Q: The target is ACR from Marinomonas spartinae: MLRKRFYPQKRWSVPKKAILSVCIFLLINAPFSQGTEITKHCDLYFSNGVRLEAVPTAETNAQRRKGLSNRKNAGAGMLFVYPEAAPREFWMHNTLIPLTAGFLDANGVIINLAHMKPNTDTLHKSVQPAKTVLELGEGGFKKYGLKKGVRLEMTVCLQKG

The starting design is a 71-residue minibinder: MDKFLEKLAEKYGEDEAEFIAEFYEELAEIEDAEEFEEVLEEFYRENSYDSDLYENRQIMKFIFENFFLGA

The two are predicted to dock like this:
């Protein structure tokens, strides 16, 4: 038999060189030099006249994998930028605050919103391919009138350092 | 780093290549395809938070095809 006894995590949790090395390696090396620190902030100009200022912008896979998970509050939110439009499936693994995701297509149009509860593995999907994703704190999209059909028309970004 | 990490950097960026490089030796020791996929999935799971799982699956497929199968 040869069916796995459990989901893959069982092999991972067995104390082996690979498991131990990954944990130790990540604690020692990963957080300081792996490019997860946000260095780009963008002003976002929407078709409804709203401007969001200095939004942290995640443009690498490493930055996007971390998102806002290390934050006690959403702050200015976060913009996730991808090289091409594709289906998106967001989750809130080990993420401590509630967030709302707005999925934007290749033309910057908000496709749909997803309200995401903290520390959940529920998948939140774009209903069409999205090229960017904007995350704001709970209620932020409503506060700014950012709903399906509103377009992100322009970004003005500053790269730190 | 070898040709695989150069391919990874070209397709997904230097930061992704650096991320995988830190786990490279553990991955290189795995000879069983199912075990490789399971370990890789757990690595991305434990390092993915407020994030897009579709992107992770595309990257993991690339790694399996180009590192495990294509090495």
């Amino acid at each position: 038999m040869l069916r796995k006894r459990f989901y893959p995590q069982k092999r991972w949790s067995v104390p082996k060189k690979a498991i131990l090395s990954v944990c130790i390696f990540l604690l020692i090396n990963a957080p300081f030099s792996q490019g997860t620190e946000i260095t780009k902030h963008c002003d976002l100009y929407f078709s409804n006249g709203v401007r969001l200022e200095a939004v942290p912008t995640a443009e690498t896979n490493a930055q996007r994998r971390k998102g806002l998970s290390n934050r006690k509050n959403a702050g200015a939110g976060m913009l996730f930028v991808y090289p091409e439009a594709a289906p998106r499936e967001f989750w809130m693994h080990n993420t401590l605050i509630p967030l709302t995701a707005g999925f934007l297509d290749a033309n910057g149009v908000i496709i749909n919103l997803a309200h995401m509860k903290p520390n959940t593995d529920t998948l939140h999907k774009s209903v069409q391919p999205a090229k960017t994703v904007l995350e704001l704190g709970e209620g932020g999209f409503k506060k700014y009138g950012l709903k399906k059909g509103v377009r992100l028309e322009m970004t003005v970004c500053l790269q730190k350092g | 780093m070898d040709k695989f990490l150069e391919k990874l950097a070209e397709k997904y960026g230097e930061d992704e290549a650096e991320f995988i490089a830190e786990f490279y030796e553990e991955l290189a020791e795995i000879e069983d395809a199912e075990e490789f996929e399971e370990v890789l999935e757990e690595f991305y799971r434990e390092n993915s938070y407020d994030s897009d799982l579709y992107e992770n699956r595309q990257i993991m497929k690339f790694i399996f095809e180009n590192f495990f199968l294509g090495a």

Where do they meet?

A: The binder's loop around positions 49 to 52 and the start of helix 4 lie along target E89 to W91, pairing backbone to backbone and also reaching target R65 to S69. Binder helix 2 meets the target helix carrying N61 and R65. All structures and binding effects here are computed and would need experiments to confirm them.

Q: What does F to I at binder position 19 do?

A: It is predicted to be neutral, so the starting design stays. In helix 2, F19 rests against target R65, which the smaller isoleucine only grazes. The binder shifts, trading contacts with target T60 and N61 for one with F32.

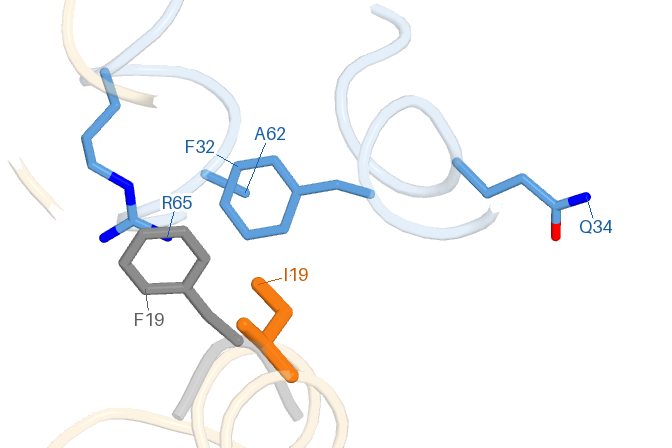
F to I at position 19, with the old side chain gray, the new one orange, and target F32, Q34, A62 and R65 blue. The close-ups each come from a single predicted structure, whose polar contacts are dashed; only those that persist from model to model count as bonds in the text.

Q: And F to H at position 23?

A: Predicted affinity hardly changes, and F23 stays. Neither ring makes a consistent target contact from this helix 2 position.

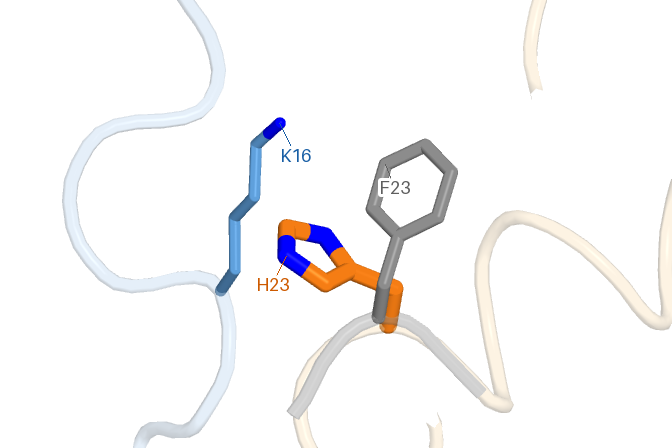
F to H at position 23, with the old binder laid onto the new pose near target K16.

Q: What about D to F at position 50?

A: The variant is predicted to bind more weakly and is dropped. Loop residue D50 fits against target G67 and T95 and hydrogen-bonds to the backbone of L68. Phenylalanine cannot make that side-chain bond and may be too bulky, though the variant's placement is uncertain.

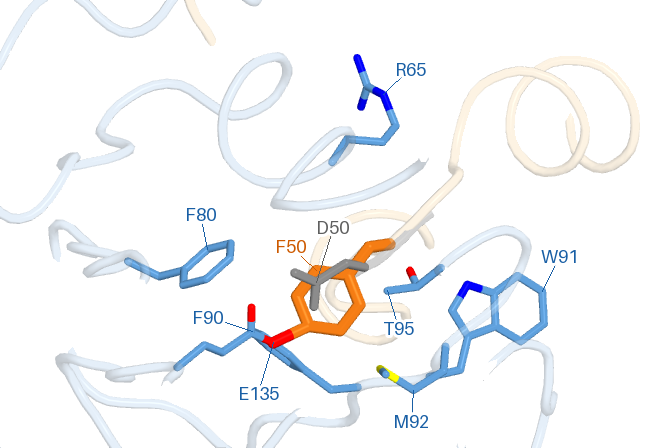
D to F at position 50, among target residues including F90, W91, T95 and E135.

Q: How does E to D at position 34 fare?

A: The modelled interaction is about as strong, so E34 remains. This helix 3 mutation keeps the charge, and neither residue steadily touches the target.

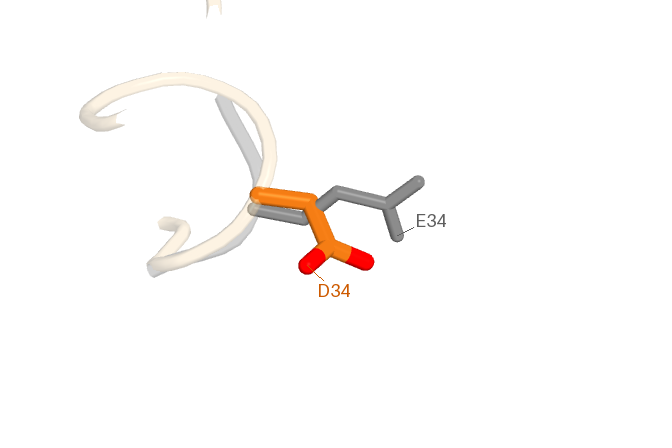
E to D at position 34, overlaid, with no target residue close enough to draw.

Q: What happens with L to Q at position 53?

A: Predicted affinity increases, making this the best design so far. At the start of helix 4, both residues pair with the backbone of target E89 and lie against W91 and L123. The gain may come from a shift that brings binder R45 against target H93, with a hydrogen bond, and binder S48 against target R65, although helix 2 loses some contact.

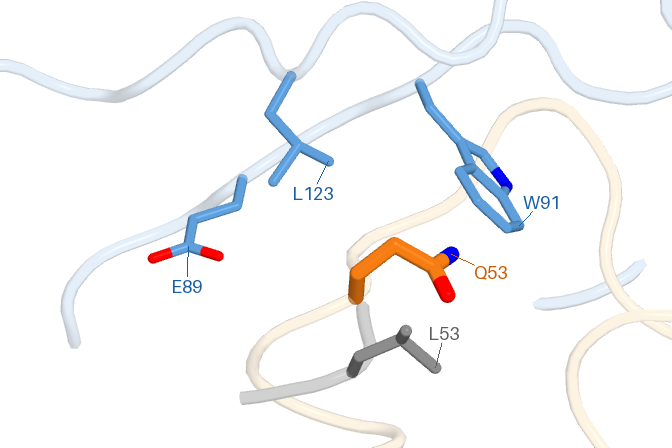
L to Q at position 53, beside target E89, W91 and L123.

Q: With Q53 in place, what about S to N at position 48?

A: That is a large predicted loss, so S48 stays. This loop serine nestles against target R65 and W91. The variant cannot be placed reliably; perhaps the larger amide does not fit there.

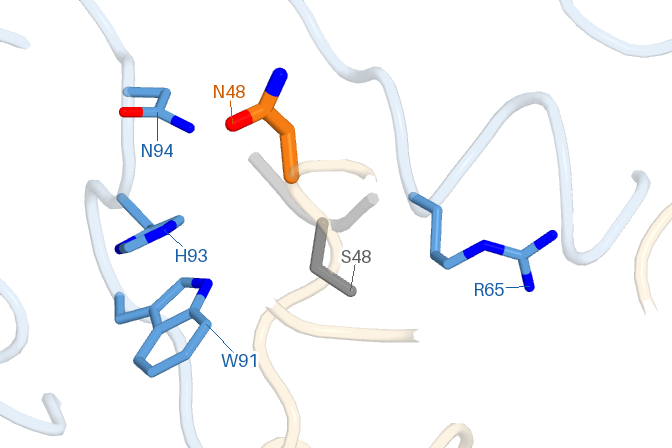
S to N at position 48, laid onto the earlier pose near target R65, W91, H93 and N94.

Q: And S to P at position 51?

A: The modelled interaction gets much weaker, and the mutation is discarded. Loop residue S51 touches target R65 and forms a backbone hydrogen bond with W91. Proline lacks an amide hydrogen and restricts the backbone, so it plausibly disrupts this pairing. No dependable binding arrangement emerges.

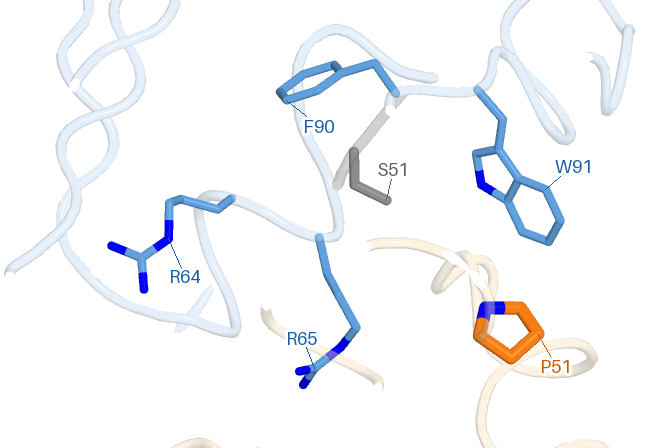
S to P at position 51, laid onto the earlier pose near target R64, R65, F90 and W91.

Q: What does D to N at position 50 do?

A: It is predicted to be neutral, and D50 is retained. Asparagine keeps the hydrogen bonds to target L68 and T95 and replaces the like-charge encounter with E135 with a hydrogen bond. Binder R45 and S48 lose contact with target W91, possibly offsetting that. Taken with the phenylalanine variant, this suggests size and hydrogen bonding matter more here than charge.

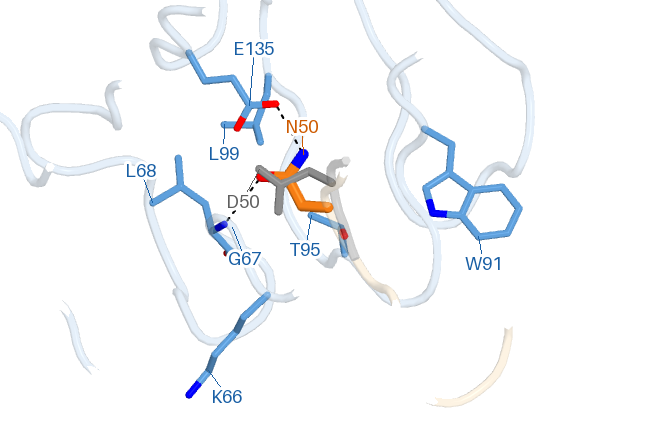
D to N at position 50, overlaid near target G67, L68, T95 and E135.

Q: How about E to R at position 16?

A: Predicted affinity decreases sharply, so E16 stays. From helix 2, it forms a salt bridge with target R65. Arginine would put two positive charges together, a possible reason the variant has no clear placement.

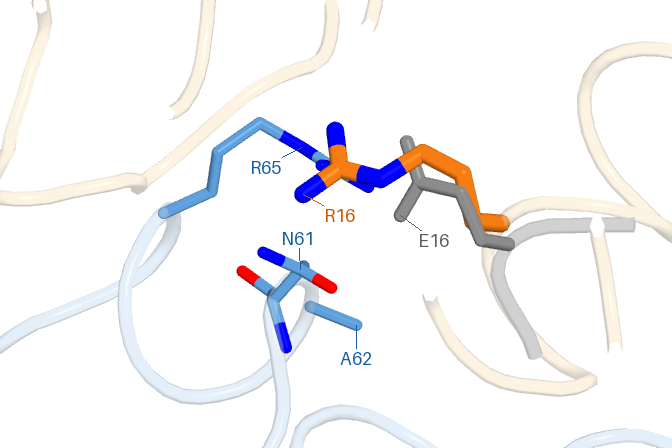
E to R at position 16, laid onto the earlier pose near target N61, A62 and R65.

Q: And E to Q at position 16?

A: This is predicted to be strongly deleterious and is also dropped. Glutamine has similar length but cannot form the salt bridge, and it only brushes target N61 and R65. The binder shifts, separating its S48 from target W91 and its I59 from target N61.

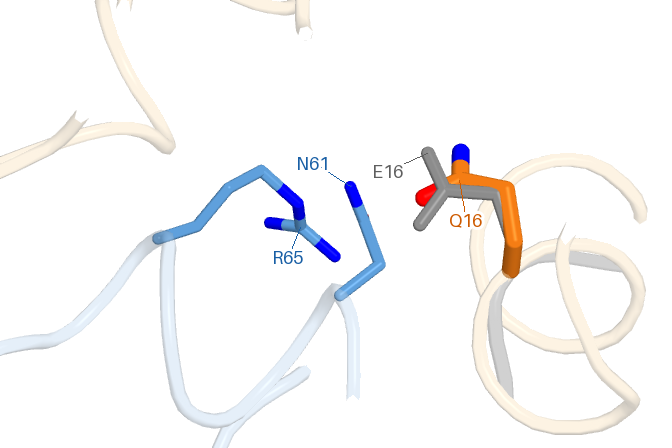
E to Q at position 16, overlaid near target N61 and R65.

Q: What comes of Q to G at position 53?

A: A predicted loss, so Q53 stays. Glycine preserves the backbone bond to target E89 but has no side chain to cover W91 and L123. New contacts elsewhere apparently do not compensate.

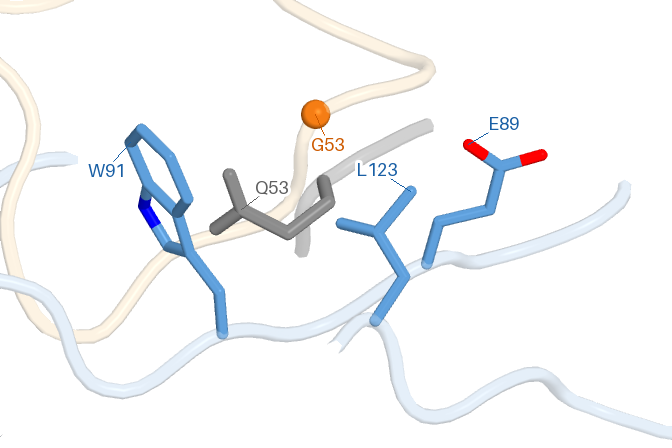
Q to G at position 53, beside target E89, W91 and L123.

Q: And Q to V at position 53?

A: The variant is predicted to bind more tightly and becomes the best design so far. Valine keeps the contacts with target E89, W91 and L123, while binder S48 loses its packing. A compact nonpolar group may suit this patch, but leucine and glutamine touch the same residues, so contacts alone do not explain the order.

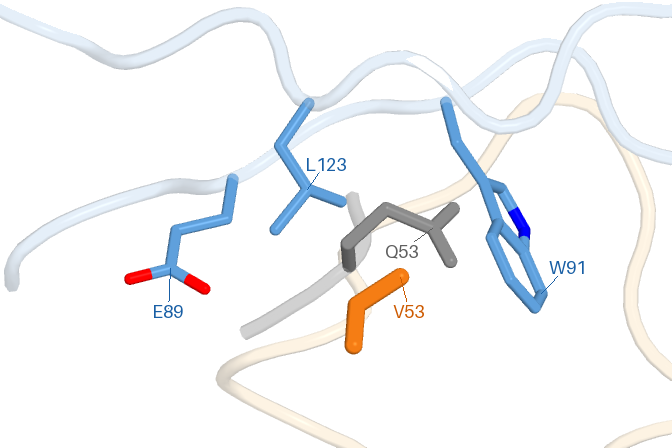
Q to V at position 53, beside target E89, W91 and L123.

Q: What does S to P at position 51 do alongside V53?

A: It again brings a large predicted loss and is not kept. S51 still touches target R65 and pairs with W91, whereas proline leaves the placement unresolved, consistent with a need for that backbone bond.

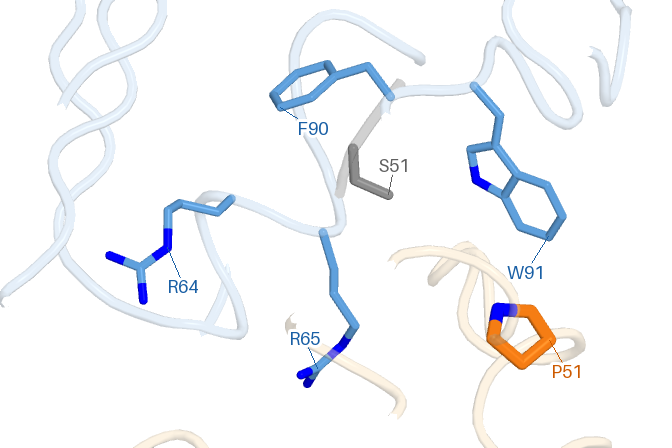
S to P at position 51, laid onto the earlier pose near target R64, R65, F90 and W91.

Q: What about E to S at position 16?

A: The modelled interaction gets stronger, and S16 joins V53 in the best design so far. Serine gives up the salt bridge to target R65 and scarcely reaches N61, but the binder shifts and its D15 hydrogen-bonds to the backbone of target N61 and A62. The bridge is therefore dispensable. Perhaps a long side chain here pays its way only by pairing with R65, while a short one lets D15 approach.

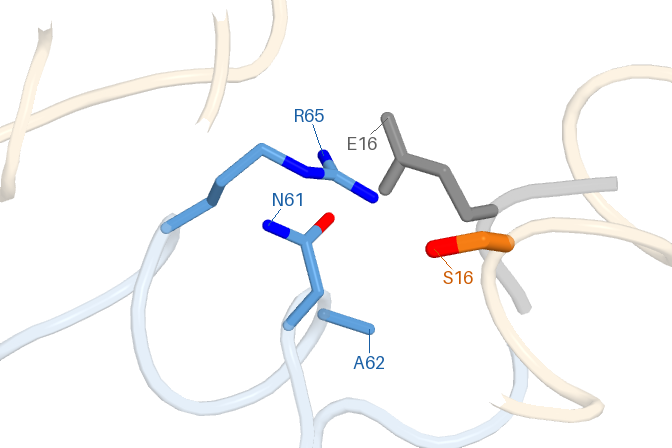
E to S at position 16, near target N61, A62 and R65.

Q: How does Y to R at position 49 fare?

A: Predicted affinity decreases, so Y49 stays. Arginine keeps this loop position's backbone bonds to target R65 and W91 but loses contact with K66. Binder R45 and D50 also lose hydrogen bonds to target H93 and S69, respectively. The aromatic ring may help seat the loop.

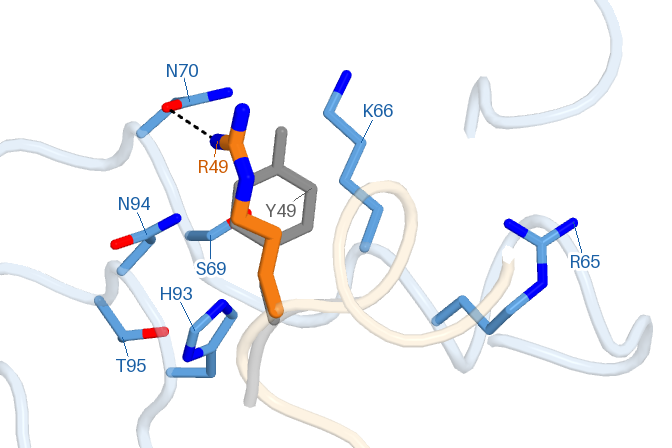
Y to R at position 49, among target residues including R65, K66, S69 and N94.

Q: And I to H at position 59?

A: The variant is predicted to bind much more weakly and is set aside. Both residues touch target N61 from helix 4, and binder Y54 even gains contact with target A86 as the binder shifts. The contacts do not explain this loss.

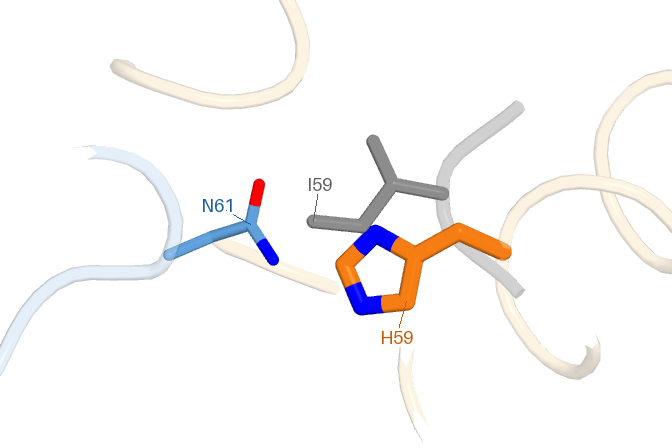
I to H at position 59, beside target N61.

Q: What happens with E to M at position 18?

A: Predicted affinity is essentially unchanged, and E18 remains. This helix 2 glutamate only skims target Q34 and methionine finds no lasting partner, so little seems to be at stake.

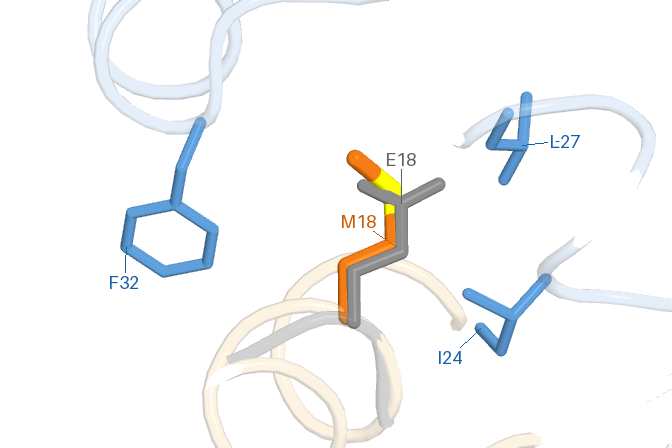
E to M at position 18, overlaid near target I24, L27 and F32.

Q: What about I to F at position 30?

A: It is predicted to be highly deleterious, so I30 stays. This loop residue has no regular target contact, yet the variant cannot be positioned with confidence. The larger ring might disturb the binder's own fold.

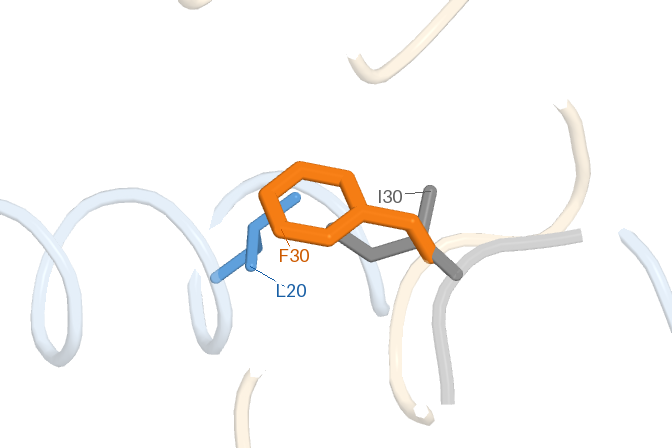
I to F at position 30, laid onto the earlier pose near target L20.

Q: And E to Y at position 31?

A: The modelled interaction gets far weaker, and E31 is kept. It sits in the same loop without a steady target partner, and tyrosine leaves the binding arrangement uncertain. Interface contacts offer no explanation.

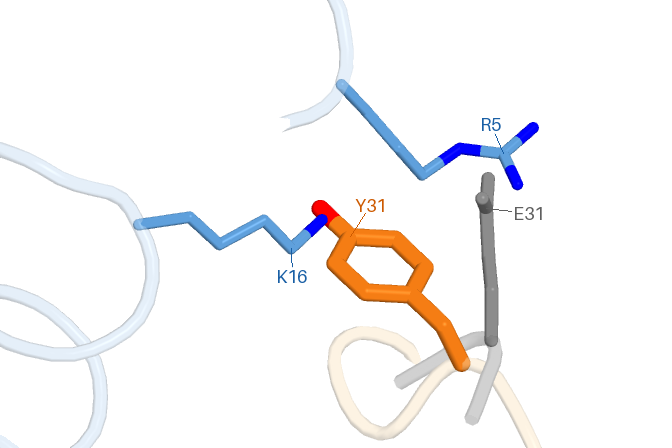
E to Y at position 31, laid onto the earlier pose near target R5 and K16.

Q: Which design is best overall?

A: The one carrying E to S at position 16 and L to V at position 53, reached by way of glutamine. It is predicted to bind far more tightly than the start, with a confidently modelled interface.

Its sequence is: MDKFLEKLAEKYGEDSAEFIAEFYEELAEIEDAEEFEEVLEEFYRENSYDSDVYENRQIMKFIFENFFLGA

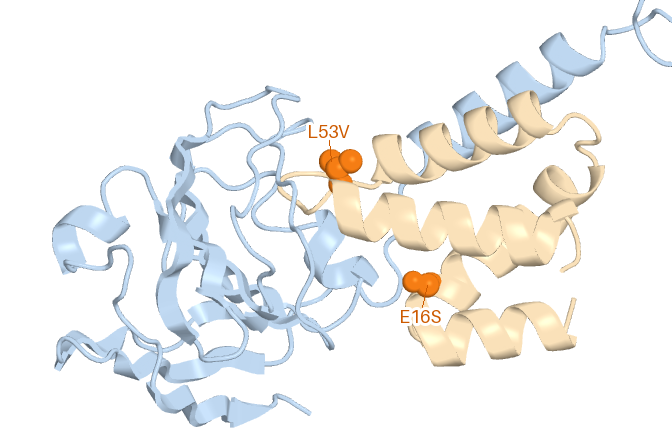
The final complex, with the target pale blue, the binder pale orange, and side chains that differ from the start as orange spheres.

Q: What does this target want from a binder?

A: The predictions favor an interface built on binder positions 49 to 53, whose backbone pairs with target R65, W91 and E89. They favor tyrosine over arginine at 49, aspartate or asparagine at 50, serine at 48 and 51, and compact valine at 53 against target W91 and L123.

Around that core, binder R45, D52, E55 and R57 form salt bridges with target D121, R88, R64 and E89, respectively, though no variant tests them. Near target N61, the predictions favor isoleucine at 59 and a small serine at 16, with D15 bonding to the target backbone.

They argue against proline at 51, phenylalanine at 50, asparagine at 48, glycine at 53, arginine or glutamine at 16, and histidine at 59. The aromatic replacements at 30 and 31 are also disfavored, even though the original residues there make no steady contact with the target.